Nanobody mutations against a helix-hairpin-helix protein

The target is a helix-hairpin-helix domain-containing protein from an Alphaproteobacteria bacterium: MNVGRVILFSLALGAAGLPQWAAAAPAQTATKKIVDINSASESDLEQLQGIGPMMAKKIIQGRPYKGRDELVRRKIIPASAYGPIKDHVIARHST

The starting binder is a nanobody, numbered sequentially along its chain: QVQLVESGGGLVQAGGSLRLSCAASGSLSSDDIMGWYRQAPGKQRELVAAISRSGLTLYADSVKGRFTLSRDNAKNTVYLQMNSLKPEDTAVYYCNVEDEKDYWGQGTQVTVSS

Folding the sequences together gives this model.
């Protein structure tokens, strides 16, 4: 468990003297987005916790998915890798 | 087992706003993702926006900056605020929940007149 500890609350507070560039903490990152396993790039898939280049390629090779649970059900990734990412992914119903 | 009830559709002039609601009843897991798809006549259904319980979102490029998706986890309800509406936003909007299974609403018509 990485414990950079959410002392971020104390950093993000609008206490007097905060630099204005530091006040925009939560909206600064665009990386907190849901990833569509049917269309995301390999690099976007690699942003998912525990998903390296090999798993990202396997995810792409297994497209299309009817549901995100197919990642485990079809043995594309191990169940241990799915748990941490399941609320970060969807299987977009394309077309 | 899970039922989705959409509301808030209708007719609006271009440039106007609408807010769609979708309430889920029944048993959802703690990691469901809720969102909206839309389908215009003669076109395929497309994702509009999706949101996780923790507030992570995904928007179609065509609606970024104009639509905002939010959810109330206590009510299992998702809200789509649609601003700066255009005629090309005219479609049937379907609520979707991706959980152990996919669940779909009946659809609500949004019509944007020019």
């Amino acid at each position: 468990m990485n414990v950079g500890r959410v002392i971020l609350f104390s950093l993000a507070l609008g206490a007097a003297g905060l630099p204005q560039w530091a006040a925009a903490a939560p909206a600064q990152t665009a990386t907190k987005k849901i990833v569509d396993i049917n269309s995301a790039s390999e690099s976007d898939l690699e942003q998912l916790q525990g998903i390296g280049p090999m798993m990202a390629k396997k995810i792409i090779q297994g497209r299309p998915y009817k549901g995100r649970d197919e990642l485990v059900r079809r043995k594309i990734i191990p169940a241990s890798a799915y748990g941490p990412i399941k609320d970060h992914v969807i299987a977009r119903h394309s077309t | 087992q899970v039922q989705l009830v959409e509301s808030g559709g209708g007719l609006v002039q271009a440039g106007g706003s609408l807010r769609l609601s979708c309430a889920a009843s029944g048993s959802l897991s703690s990691d469901d993702i809720m969102g909206w798809y839309r389908q215009a006549p003669g076109k395929q259904r497309e994702l509009v926006a999706a949101i996780s319980r923790s507030g992570l979102t995904l928007y179609a490029d065509s609606v970024k900056g104009r639509f905002t998706l939010s959810r109330d986890n206590a009510k299992n309800t998702v809200y789509l605020q649609m601003n700066s509406l255009k005629p090309e936003d005219t479609a049937v909007y379907y609520c979707n929940v991706e959980d152990e299974k996919d669940y779909w609403g009946q659809g609500t018509q949004v019509t944007v007149s020019s």

All structures and binding outcomes here are predictions, with no measurements behind them.

Trial 1. Problem: What does L to E at position 56, in the binder's CDR2, do? Solution: The mutant is expected to be a weaker binder than the parent sequence, the best design so far, and is dropped. Like L56, E56 lies against target K32, K33 and H88, and it adds a hydrogen bond to H88. That bond apparently does not make up for losing a hydrophobic side chain.

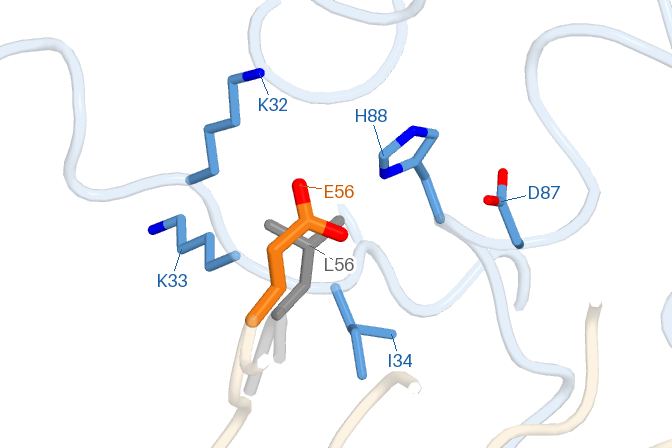
L to E at position 56 near target K32, K33 and H88, with the old side chain gray, the new one orange and target residues blue. Dashes in these pictures mark polar contacts in a single prediction; the text goes by what most predictions agree on, which may be fewer bonds.

Trial 2. Problem: How does L to M at position 58, also in CDR2, fare? Solution: It underperforms in silico, so leucine stays. L58 rests on target I34 and I90, whereas M58 touches I34, V35 and D36. Binder E98 also loses contact with I90, suggesting that coverage of this hydrophobic residue matters.

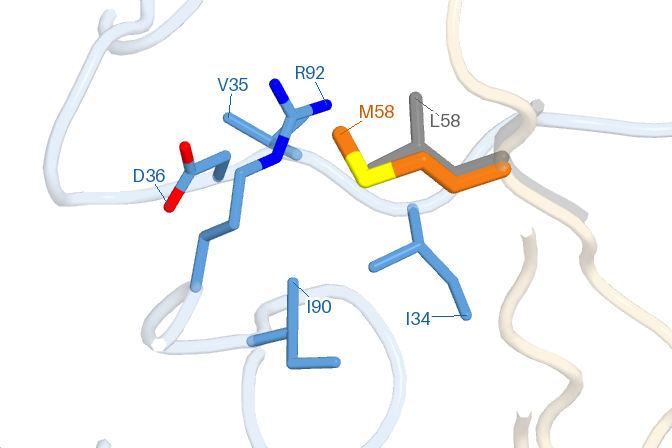
L to M at position 58, with target I34, V35, D36 and I90.

Trial 3. Problem: What follows from D to S at position 32, in CDR1? Solution: The mutant is more likely to bind, by the model, and becomes the parent sequence. Both residues only graze target R68, and binder Q44 loses contact with target T95, so the contacts do not explain the gain.

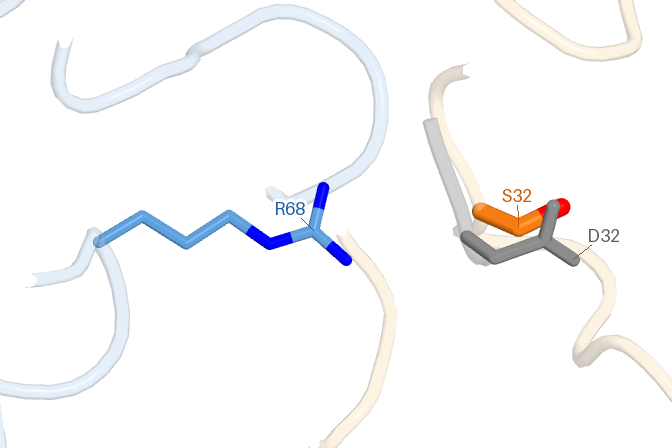
D to S at position 32, with target R68.

Trial 4. Problem: What about L to F at position 58? Solution: A much weaker binder is expected, and the mutation is discarded. Leucine packs against target I34 and I90, but phenylalanine only brushes I34. Since methionine also leaves I90, this patch seems to need leucine's shape as well as its hydrophobicity.

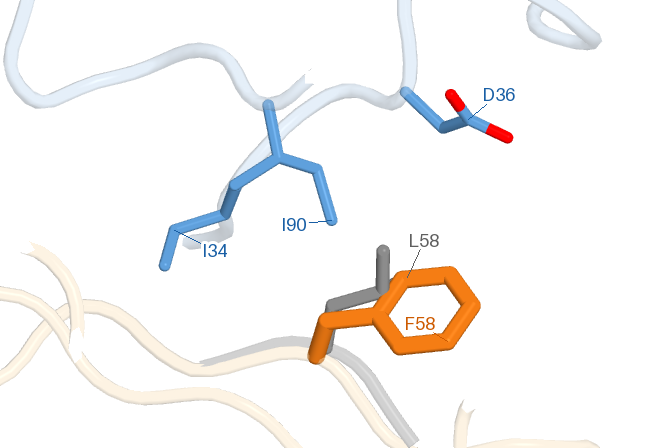
L to F at position 58, with target I34, D36 and I90.

Trial 5. Problem: What is the effect of I to Q at position 33, in CDR1? Solution: By the model, binding becomes less likely, and the parent sequence stands. I33 sits against target I34, D87 and I90. Q33 instead contacts R68 and hydrogen-bonds to the V89 backbone. Binder S54 and T57 gain hydrogen bonds while E98 loses one, but the new polar contacts seem a poor trade for hydrophobic packing.

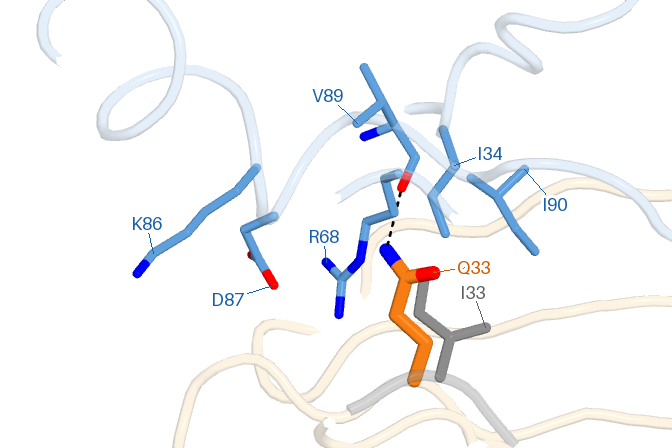
I to Q at position 33, with target I34, R68, D87, V89 and I90.

Trial 6. Problem: How does L to T at position 56 compare with the parent sequence? Solution: It underperforms heavily in silico and is set aside. Here L56 contacts target K32 and H88, and T56 adds K33 and I34. Despite that wider contact, a short, polar side chain may cover the surface less well than leucine.

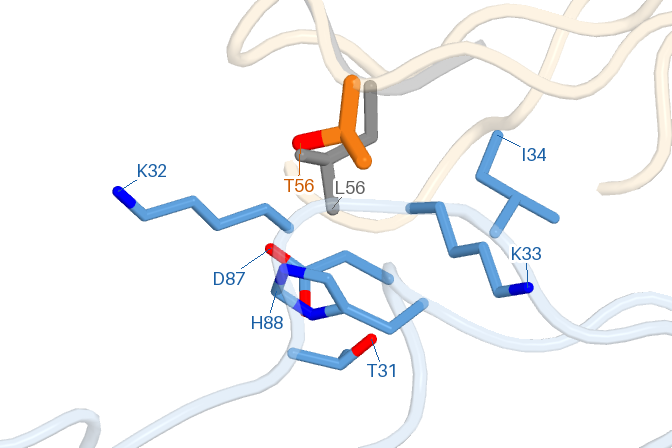
L to T at position 56, with target K32, K33, I34 and H88.

Trial 7. Problem: What comes of D to N at position 31, in CDR1? Solution: Predicted binding is about the same, and D31 is retained. Both residues contact target K86 and hydrogen-bond to target R68 through their own backbone. Asparagine gives up a salt bridge to K86 but touches target D87 without the like-charge repulsion, and these effects may cancel.

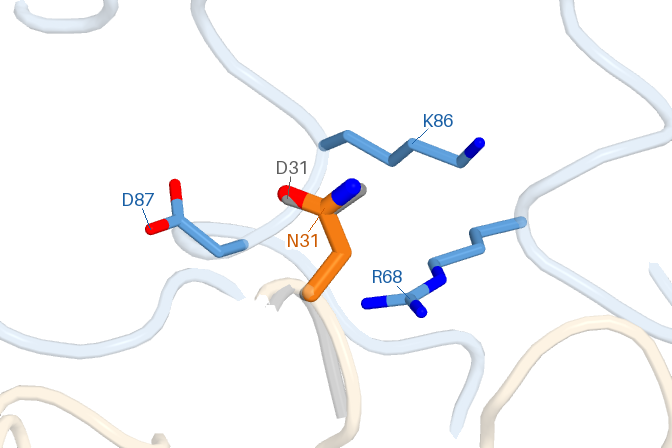
D to N at position 31, with target R68, K86 and D87.

Trial 8. Problem: What does D to E at position 102, in CDR3, do? Solution: The mutant outperforms in silico and is the new parent sequence. D102 has no steady target contact at this stage, while E102 just reaches target H93. The extra methylene may help the acid approach the histidine, though so light a contact is thin evidence.

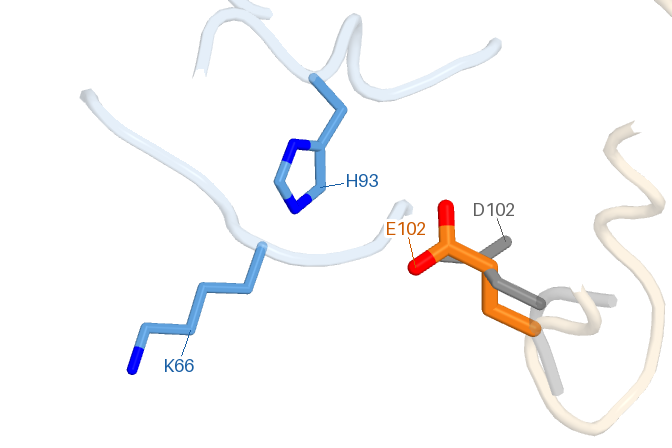
D to E at position 102, with target K66 and H93.

Trial 9. Problem: How does A to I at position 50, in CDR2, fare? Solution: This variant is far less likely to bind, by the model, so alanine stays. A50 lightly touches target I34 and I90. I50 packs against both, but binder L58 loses I90, suggesting that the added bulk crowds out a useful neighbor.

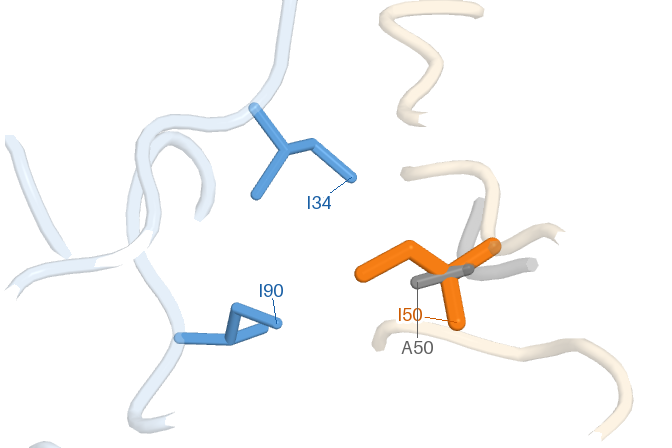
A to I at position 50, with target I34 and I90.

Trial 10. Problem: What follows from S to N at position 32? Solution: The mutant is expected to be a much weaker binder, and serine is kept. S32 grazes target R68, N32 grazes R68 and D87, and binder Q44 gains a hydrogen bond to the target T95 backbone. These contacts leave the drop unexplained, but serine's lead over both aspartate and asparagine suggests that small size helps.

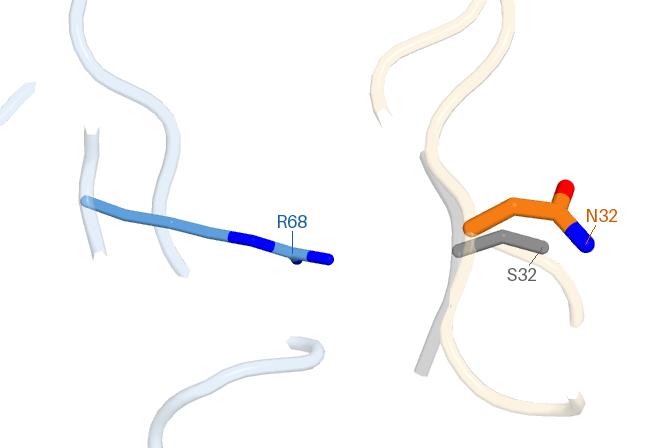
S to N at position 32, with target R68.

Trial 11. Problem: What does I to Q at position 33 do now that the parent sequence carries S32 and E102? Solution: It underperforms by a wide margin in silico and is dropped. Glutamine trades packing on target I34, D87 and I90 for contact with R68 and hydrogen bonds to the D87 and V89 backbones. Binder L58 also loses I90. Both backgrounds point to a need for hydrophobic packing here.

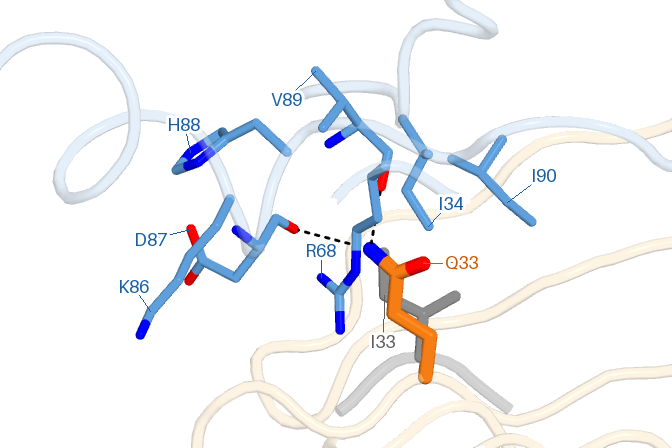
I to Q at position 33, with target I34, R68, D87, V89 and I90.

Trial 12. Problem: What about D to E at position 99, in CDR3? Solution: The model makes binding much less likely, so D99 remains. Either acid only skims target R68. Binder D31 gains a salt bridge to R68 and moves clear of target D87, while binder L58 loses target I90. That loss may contribute, but the contacts at position 99 offer no explanation.

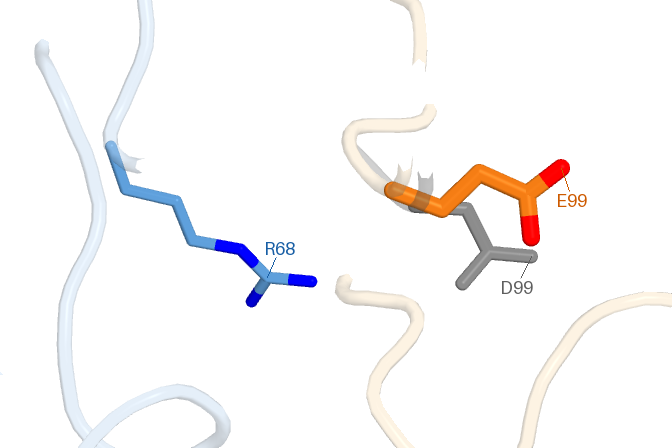
D to E at position 99, with target R68.

Trial 13. Problem: What is the effect of A to G at position 50? Solution: A far weaker binder is expected, and the parent sequence is unchanged. Glycine keeps alanine's faint contact with target I34 but not with I90, while binder L56 picks up I34. Taken with the isoleucine result, this suggests a space that suits a single methyl group.

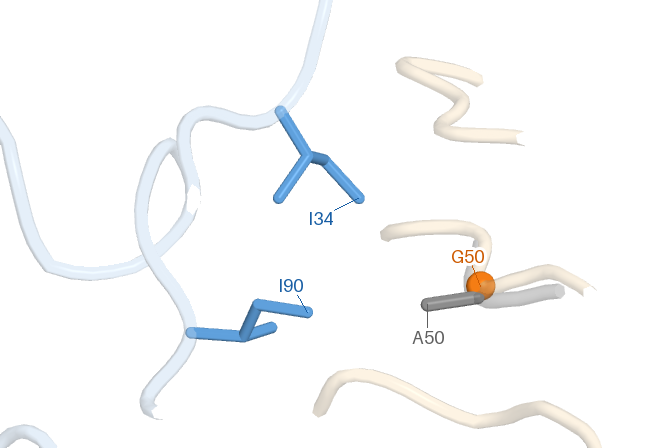
A to G at position 50, with target I34 and I90.

Trial 14. Problem: What comes of E to D at position 98, in CDR3? Solution: The mutant is expected to be a stronger binder and takes over as the parent sequence. E98 lies against target R68 and hydrogen-bonds to that residue's backbone. D98 keeps the packing, hydrogen-bonds to R68 through its own backbone and adds a salt bridge. The shorter side chain probably places its charge better for the arginine.

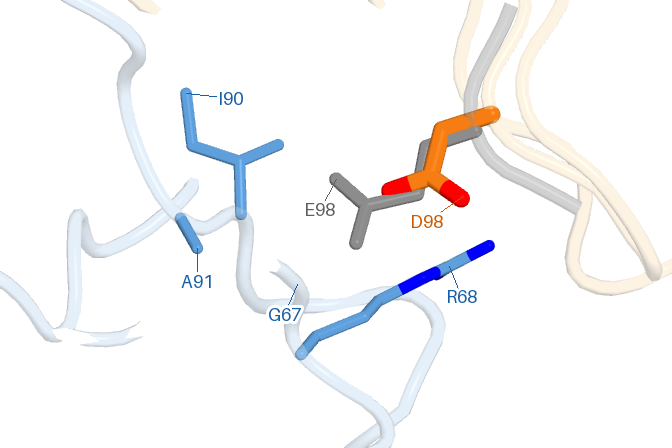
E to D at position 98, with target R68, I90 and A91.

Trial 15. Problem: How does L to V at position 56 fare? Solution: It underperforms in silico, leaving L56 in place. Valine keeps target H88 but exchanges K32 for K33 and I34, and binder I33 gains contact with target R68. With glutamate and threonine also trailing, leucine's combination of reach and hydrophobicity seems to matter.

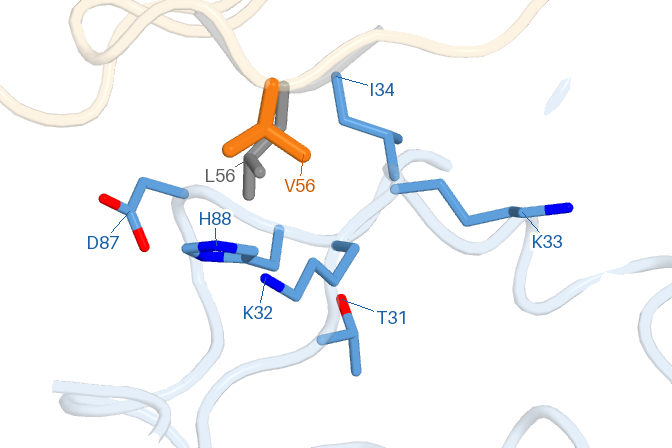
L to V at position 56, with target K32, K33, I34 and H88.

Trial 16. Problem: What does S to Y at position 52, in CDR2, do? Solution: The variant is much less likely to bind, by the model, and is not kept. S52 lightly touches target I34 and D87. With tyrosine, the complex cannot be modelled reliably, so its contacts are unknown. The ring may simply be too large for the space.

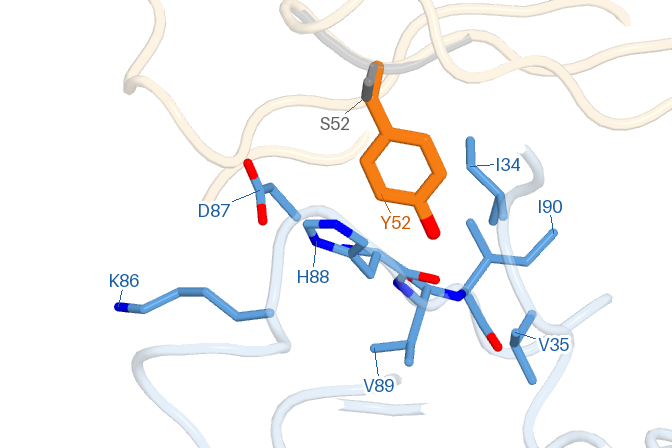
S to Y at position 52, laid onto the parent sequence's pose, with target I34, D87, H88 and I90.

The best design overall carries D to S at position 32, E to D at position 98 and D to E at position 102: QVQLVESGGGLVQAGGSLRLSCAASGSLSSDSIMGWYRQAPGKQRELVAAISRSGLTLYADSVKGRFTLSRDNAKNTVYLQMNSLKPEDTAVYYCNVDDEKEYWGQGTQVTVSS

It far outperforms the starting nanobody in silico, and its interface is predicted with confidence.

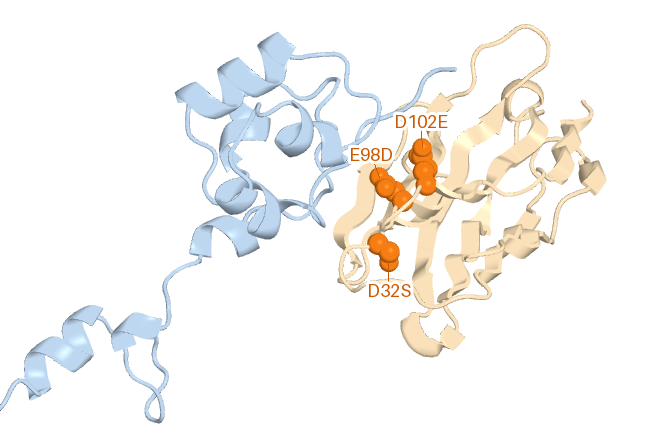
The final complex, with the target pale blue, the binder pale orange and the side chains that differ from the start as orange spheres.

What does this target want from a binder? The predictions favor covering target I34 and I90 with binder I33 and L58, alongside a small alanine at position 50. Leucine at position 56 suits target K32 and H88, while binder T57 pairs backbone to backbone with target I34. Target R68 is best served by aspartate at position 98. Binder D31 forms a salt bridge to target K86, although asparagine does about as well.

At the target's tail, H93 packs against binder Y37, W104 and E102, with hydrogen bonds from Y37 and E102 in the final model. Binder L47 and R45 meet target R92 and T95. Of these binder positions, only 102 is tested, and glutamate is preferred to aspartate.

The predictions also favor serine at positions 32 and 52 and aspartate at 99. They argue against polar replacements at 33 and 56, a shorter side chain at 56, methionine or phenylalanine at 58, added bulk at 32, 50 or 52, and glycine at 50. Extra hydrogen bonds do not appear to repay lost packing on target I34 and I90.